Editing a nanobody against the RNA-binding protein KhpA

The target is the bacterial RNA-binding protein KhpA: MSELVKLLVEELVTDKDAVKIDQTRSGEYEVIKIIVAEEDKGRIIGKNGKIAKSIRALARVSAIKQGKKVLVEIV

The starting binder is a nanobody of 117 residues: EVQLVESGGGLVQPGRSLTLSCAASGSTSALHVMGWYRQAPGKQRELVAAIVLSVTDYADSVKGRFTISRDNAKNSIYLQMNSLRPEDTALYYCARDDDDVEGADYWGQGTQVTVSS

A model of the two together, with the target as the first chain:
Amino acid sequence: MSELVKLLVEELVTDKDAVKIDQTRSGEYEVIKIIVAEEDKGRIIGKNGKIAKSIRALARVSAIKQGKKVLVEIV
Amino acid sequence: EVQLVESGGGLVQPGRSLTLSCAASGSTSALHVMGWYRQAPGKQRELVAAIVLSVTDYADSVKGRFTISRDNAKNSIYLQMNSLRPEDTALYYCARDDDDVEGADYWGQGTQVTVSS
């Protein structure tokens, strides 16, 4: 789950070395925190949140495959 | 606006191959998560494959046999299905997941794949 999300985020940022993905379990949820360089935050959130929506959708599709629920935070 | 139209299904013998196509109309982007799902009679719908940009994901039951791909110029995704088995028999439909709170994913009407002797 986090590996696929990391691959997607790395395709979308300019500073790949700053990308960090933390995955933890909180109750019945897997919580994925996505950390990017400050200059990449605007690109990730994007106008109308298109990039953030894409990242959340990938995480959700992957979580459904594994029978899990997921929350995605972009920090 | 967005319409998804599947094609390429049919009746084939075990071990043969098929290629499914899904043409999207309307506003599309390589950032949309698109995928193939299937549902056999009496079973729940399951993910077969998904693609966004260059990232792909597959159900374990199809890894190594099925390949999802995308042609952005044609607004289309494809599913190459090799080494087909009777267990692959299902209605296959194309979908787009926009991560809407209400789950307003777009779905095609489906194309039937039947693998039988």

The site is a helical face of KhpA, with a hydrophobic patch formed by Leu4, Leu7, Leu8, Leu12, Ala57, Leu58 and Val61. Polar and charged residues accompany it, including Glu11, Ser54, Arg60 and Lys65. The nanobody meets this face with its loops CDR1, CDR2 and CDR3 and part of its framework. Residues are numbered sequentially along each chain, without an antibody numbering scheme. All structures and outcomes here come from computation, and none from measurement.

The first variant changes valine 52 to alanine in CDR2, and the modelled interface deteriorates sharply. In the starting design, Val52 rests against the target's Leu8 and Leu58. With alanine, the nanobody has no reliable placement on KhpA. The shorter side chain probably leaves a gap between those leucines.

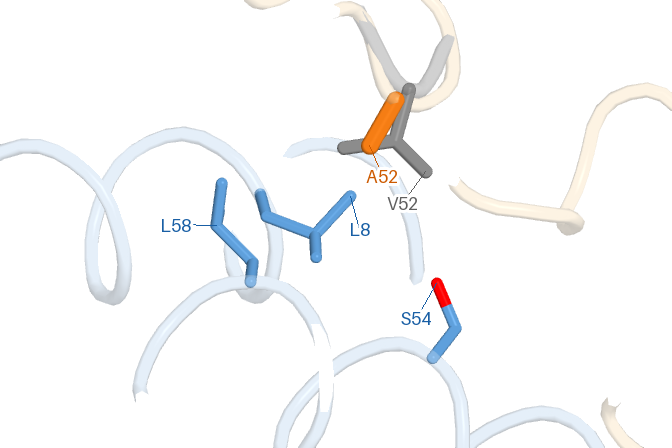
Valine 52 to alanine, overlaid on the earlier pose, with the old side chain gray, the new one orange and the target's Leu8, Ser54 and Leu58 blue. The close-ups each come from a single predicted structure, whose polar contacts are dashed; the description keeps to bonds found in a majority of the models.

Changing leucine 31 to tryptophan in CDR1 is predicted to destabilize the complex greatly. Leu31 touches the target's Leu12, and its backbone forms a hydrogen bond with the target's Ser54. The variant's binding geometry is uncertain, but a bulky indole ring may be hard to fit where the loop runs so close to a helix.

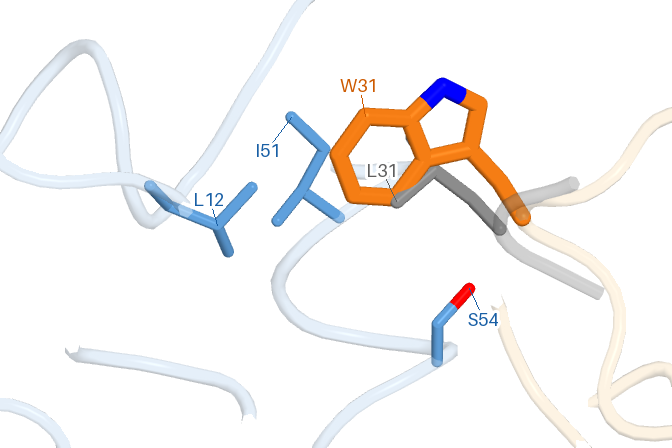
Leucine 31 to tryptophan, with the target's Leu12, Ile51 and Ser54.

With aspartate 57 to tryptophan in CDR2, the modelled interface deteriorates badly. Asp57 lies against the target's Leu4 and Lys65 and forms a salt bridge with that lysine. No dependable arrangement emerges for the variant, perhaps because tryptophan is too large for this space.

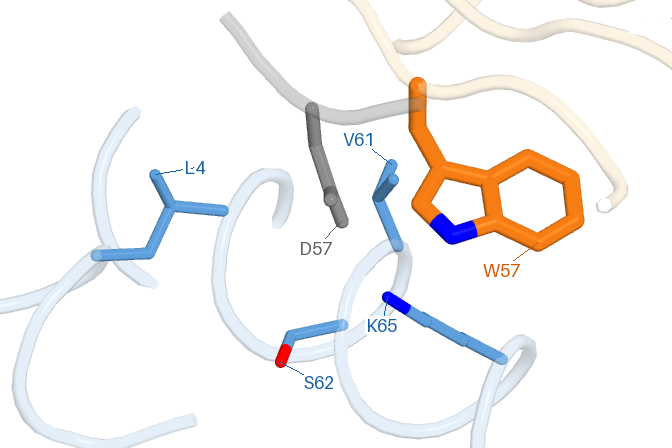
Aspartate 57 to tryptophan, with the target's Leu4, Val61, Ser62 and Lys65.

Changing aspartate 98 to histidine in CDR3 is predicted to stabilize the complex. Neither residue makes a consistent contact with KhpA, so the contacts do not explain the gain. Removing a negative charge from a very acidic loop might change how it settles. This variant becomes the running best, and His98 is carried forward.

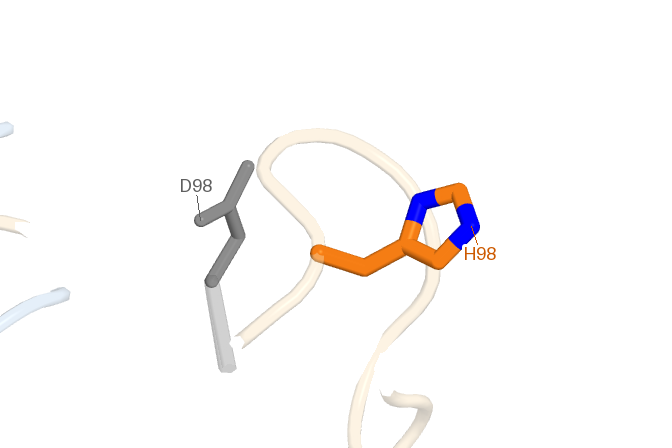
Aspartate 98 to histidine, with no target residue near enough to draw.

Next comes aspartate 57 to isoleucine, which is predicted to destabilize the complex severely. In the running best, Asp57 touches the target's Leu4 and pairs with its Lys65, whereas the variant cannot be placed with confidence. Isoleucine gives up the charge, and its branch next to the backbone may keep it from packing well enough to compensate.

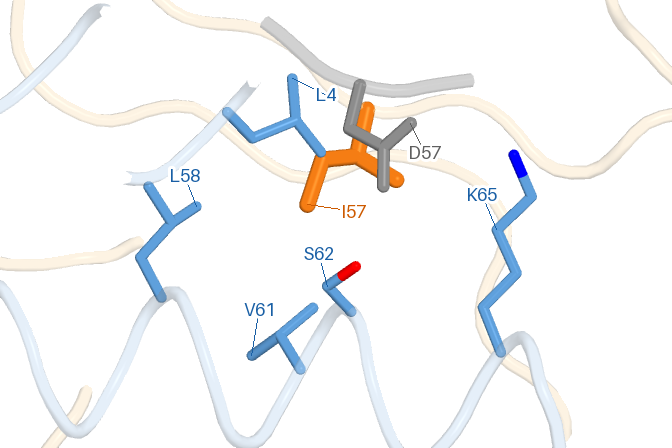
Aspartate 57 to isoleucine, with the target's Leu4, Leu58, Val61, Ser62 and Lys65.

Valine 52 to alanine is tried again, now alongside His98, and the modelled interface deteriorates steeply. Valine's contacts with the target's Leu8 and Leu58 again give way to an uncertain pose. The edit in CDR3 apparently does nothing to relieve the need for hydrophobic bulk here.

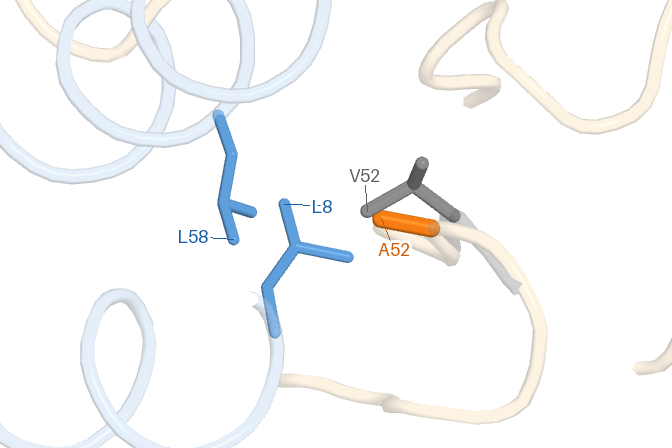
Valine 52 to alanine, overlaid on the earlier pose beside the target's Leu8 and Leu58.

The neighboring CDR2 edit, leucine 53 to glycine, is predicted to destabilize the complex strongly. Leu53 spans the target's Leu8, Glu11 and Leu12, and without it the model finds no convincing fit. Glycine removes the whole side chain and loosens the backbone, and either effect could contribute.

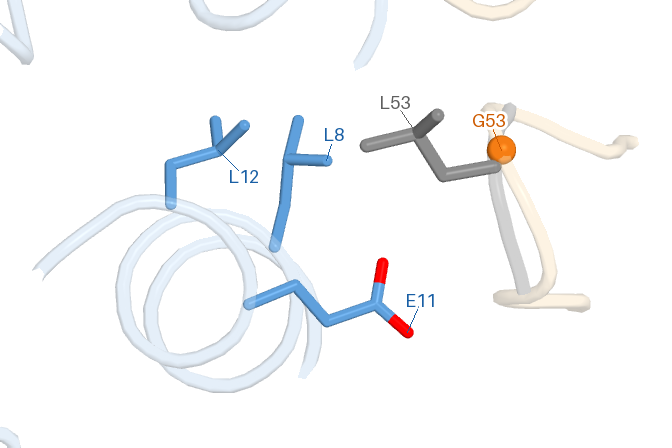
Leucine 53 to glycine, overlaid on the earlier pose beside the target's Leu8, Glu11 and Leu12.

When leucine 31 to tryptophan is repeated with His98 present, the modelled interface deteriorates greatly. In this running best, Leu31 leans on the target's Ser54 while keeping its backbone hydrogen bond to it. Tryptophan again leaves the placement unresolved, consistent with too little room for the ring.

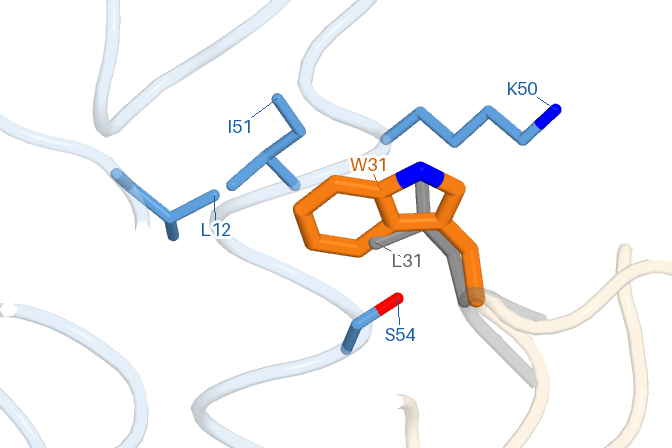
Leucine 31 to tryptophan, with the target's Leu12, Lys50, Ile51 and Ser54.

In CDR3, glycine 103 to glutamate is predicted to destabilize the complex by a wide margin. Gly103 only grazes the target's Arg60. A glutamate could in principle pair with that arginine, yet the variant has no trustworthy pose. The loop may need glycine's flexibility, or may not tolerate another negative charge among its acidic residues.

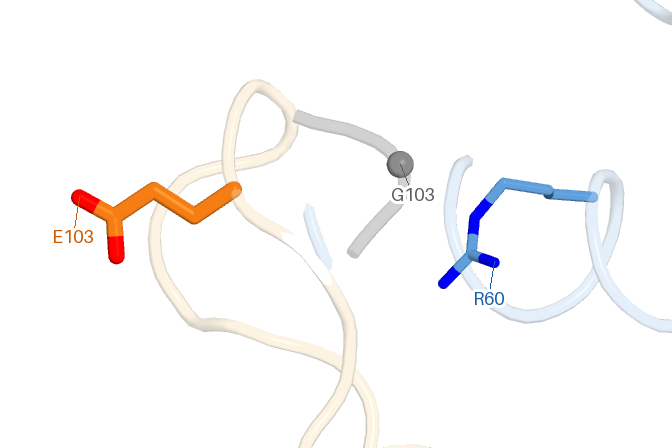
Glycine 103 to glutamate, overlaid on the earlier pose beside the target's Arg60.

With leucine 31 to isoleucine, the modelled interface deteriorates, though less than with tryptophan. Ile31 keeps both the packing and the backbone hydrogen bond at the target's Ser54, and also reaches its Ile51. Elsewhere, the binder's Lys63 no longer sits near the like charge of the target's Lys65. These changes look harmless or helpful, so the contacts leave the setback unexplained.

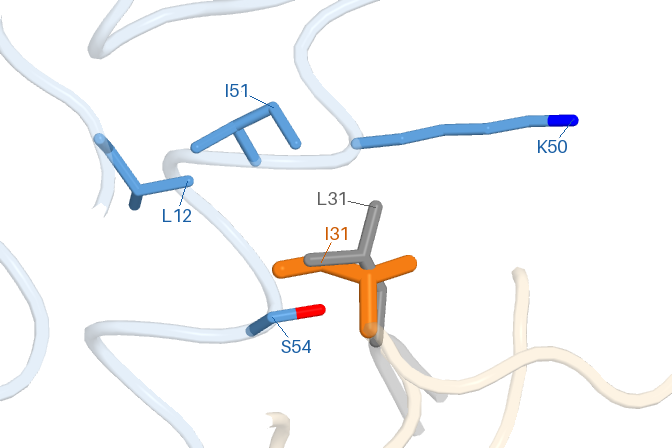
Leucine 31 to isoleucine, with the target's Leu12, Lys50, Ile51 and Ser54.

Changing leucine 53 to phenylalanine is predicted to destabilize the complex. Leucine fits against the target's Leu8, Glu11 and Leu12, while the ring's contacts cannot be assigned reliably. The loss is smaller than with glycine, which suggests that hydrophobic bulk helps but that a flat ring is the poorer shape.

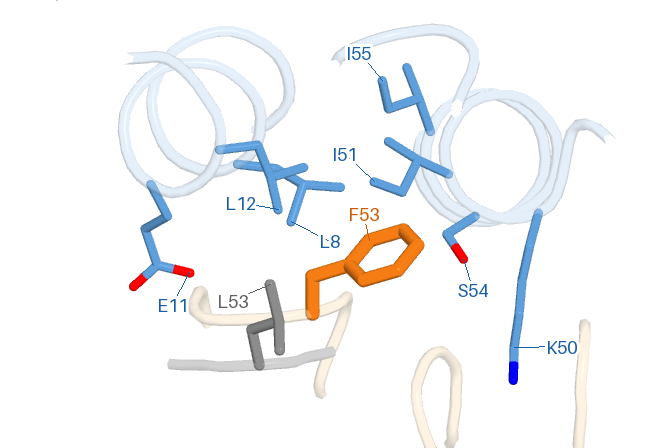
Leucine 53 to phenylalanine, overlaid on the earlier pose among target residues including Leu8, Glu11, Leu12 and Ile51.

After alanine 104 to tyrosine in CDR3, the modelled interface deteriorates sharply. Ala104 makes only a glancing contact with the target's Arg60, and the variant's position on KhpA is unclear. So little contact does not account for the loss, although a large ring might disturb the loop's own shape.

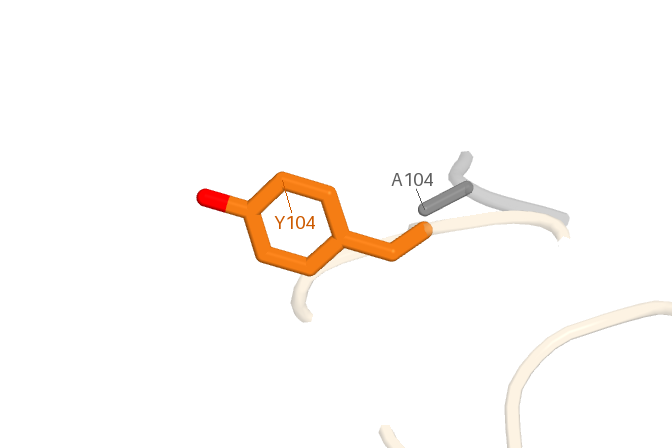
Alanine 104 to tyrosine, overlaid on the earlier pose, with no target residue close enough to show.

Valine 52 to glycine is predicted to destabilize the complex heavily. No side chain remains to meet the target's Leu8 and Leu58, and no credible binding arrangement appears. Together with the alanine variants, this suggests that valine fills a space the interface needs filled.

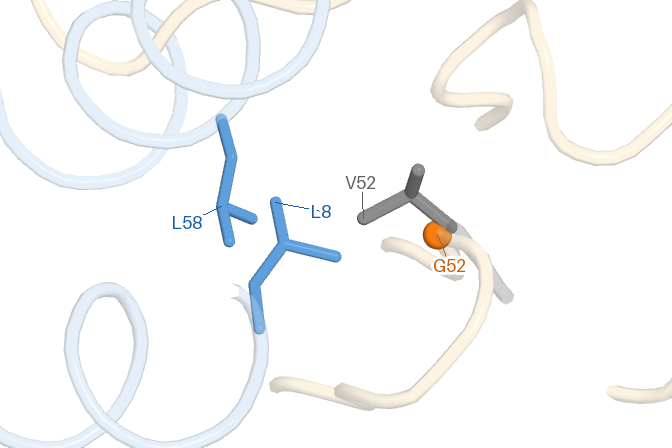
Valine 52 to glycine, overlaid on the earlier pose beside the target's Leu8 and Leu58.

Another CDR2 variant changes valine 55 to aspartate, and the modelled interface deteriorates severely. Val55 nestles among the target's Leu4, Leu7 and Leu8, but with aspartate the nanobody lacks a well-defined pose. The likely cost is burying a charge, since leucine side chains cannot replace the water that a carboxylate gives up.

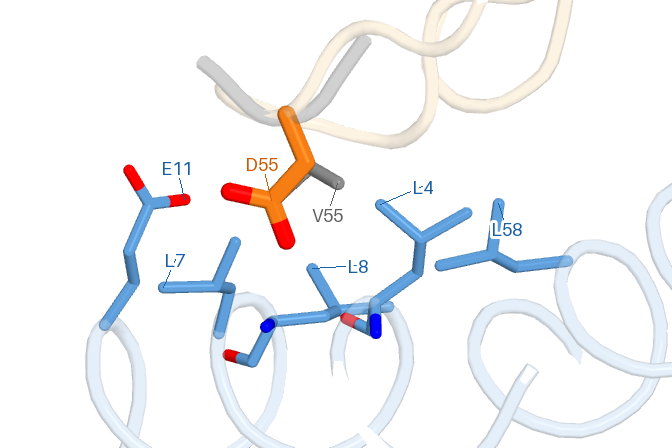
Valine 55 to aspartate, overlaid on the earlier pose beside the target's Leu4, Leu7, Leu8, Glu11 and Leu58.

In CDR1, valine 33 to leucine is predicted to destabilize the complex greatly. Val33 sits against the target's Ala57 and Leu58, and the leucine variant cannot be positioned reliably. Both side chains are hydrophobic, so the trouble is probably leucine's length and shape in a snug space.

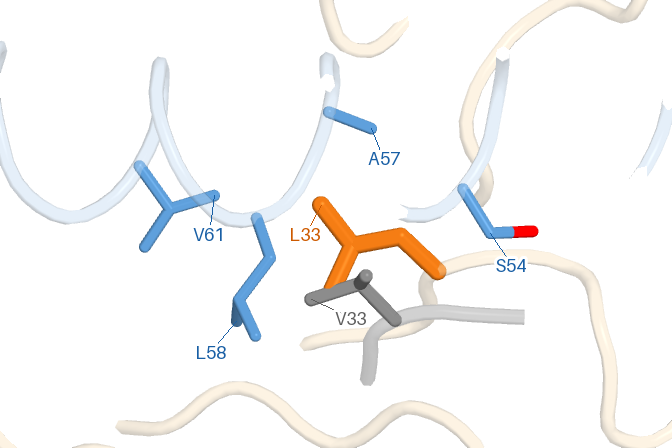
Valine 33 to leucine, with the target's Ser54, Ala57, Leu58 and Val61.

With aspartate 57 to leucine, the modelled interface improves. Leu57 keeps the contact with the target's Leu4 and lies against its Ser62 and Lys65. The salt bridge from position 57 is gone, but the binder's framework residue Asp60 now pairs with Lys65. Since isoleucine and tryptophan fare so poorly, hydrophobicity alone is an unlikely explanation. Leucine branches farther from the backbone than isoleucine and is smaller than tryptophan, which may let it fit. The running best now carries Leu57 and His98.

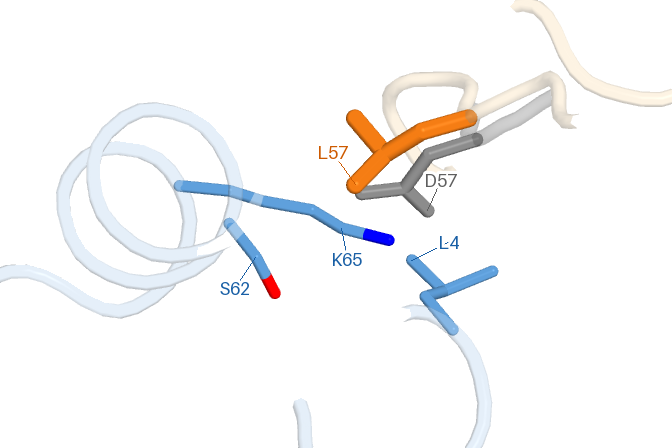
Aspartate 57 to leucine, with the target's Leu4, Ser62 and Lys65.

Changing alanine 30 to arginine in CDR1 is predicted to stabilize the complex. Neither side chain holds a lasting contact with KhpA. Elsewhere, however, the binder's Leu31 gains packing against the target's Lys50, and the binder's Leu57 reaches the target's Val61. The benefit may therefore be indirect, through a small shift in how the nanobody sits. Arg30 joins the running best.

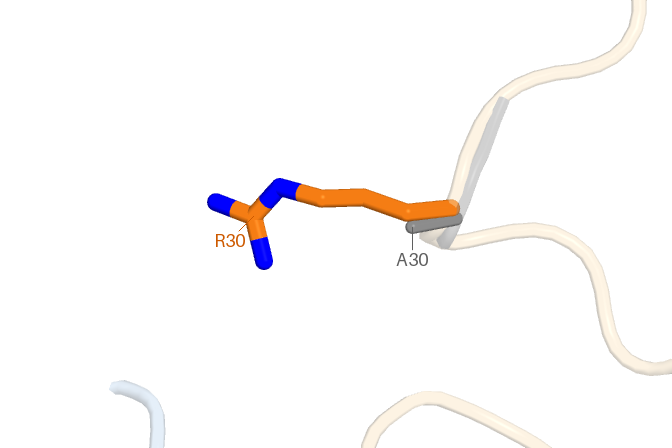
Alanine 30 to arginine, with no target residue near enough to draw.

With valine 33 to serine, the modelled interface deteriorates steeply. Valine's packing against the target's Ala57 and Leu58 gives way to an unresolved pose. As both the small, polar serine and the larger leucine lose heavily, this spot seems to call for a hydrophobic side chain of about valine's size.

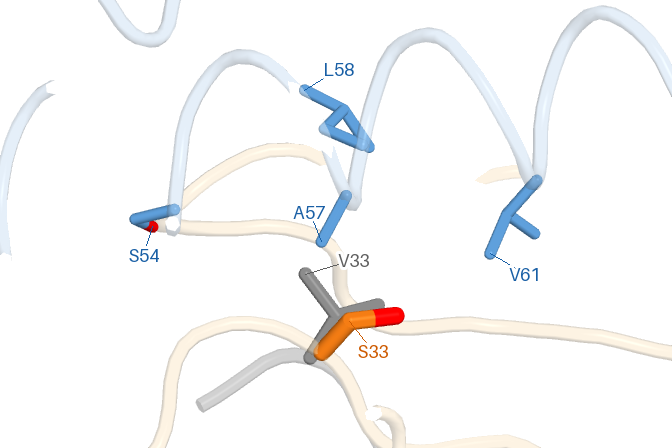
Valine 33 to serine, overlaid on the earlier pose beside the target's Ser54, Ala57, Leu58 and Val61.

The overall best design combines alanine 30 to arginine, aspartate 57 to leucine and aspartate 98 to histidine. Its modelled interface is greatly improved over the start, although confidence in that interface is only moderate.

Its sequence is: EVQLVESGGGLVQPGRSLTLSCAASGSTSRLHVMGWYRQAPGKQRELVAAIVLSVTLYADSVKGRFTISRDNAKNSIYLQMNSLRPEDTALYYCARDHDDVEGADYWGQGTQVTVSS

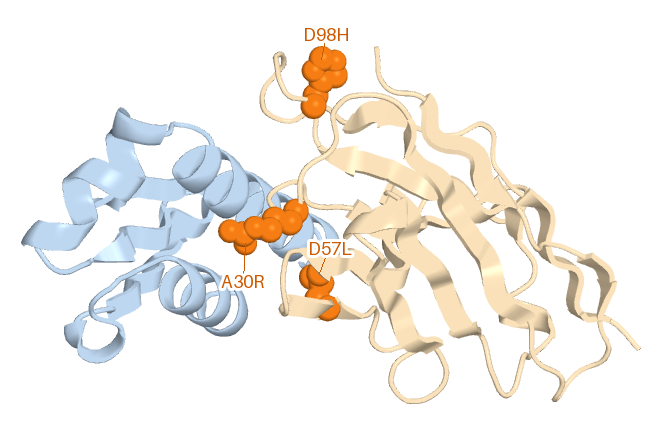
The whole final complex, with KhpA pale blue, the nanobody pale orange and the side chains that differ from the start as orange spheres.

Against KhpA, the predictions favor aliphatic side chains closely matched to the leucine-rich helices, with CDR2 supplying most of them. The binder's Val52 meets the target's Leu8 and Leu58, its Leu53 covers the target's Leu8 and Leu12, and its Val55 sits among the target's Leu4, Leu7 and Leu8. At binder position 57, facing the target's Leu4, Val61 and Ser62, leucine is the best of the residues tried. In CDR1, the preferences are leucine at 31 and valine at 33.

The favored design also has polar contacts that no edit tests directly: hydrogen bonds from the binder's Ser54 to the target's Glu11, and salt bridges from the binder's Asp60 and Asp105 to the target's Lys65 and Arg60, respectively. The binder's Arg30 and His98 are favored without steadily touching KhpA.

On the binder, the predictions argue against shrinking positions 52 or 53, putting aspartate at 55, or making 33 either larger or polar. They also disfavor the aromatic rings tried at 31, 53, 57 and 104, and glutamate in place of Gly103. Even isoleucine is a poor substitute for leucine at 31 and 57, so this surface appears to select for side-chain shape as well as hydrophobicity.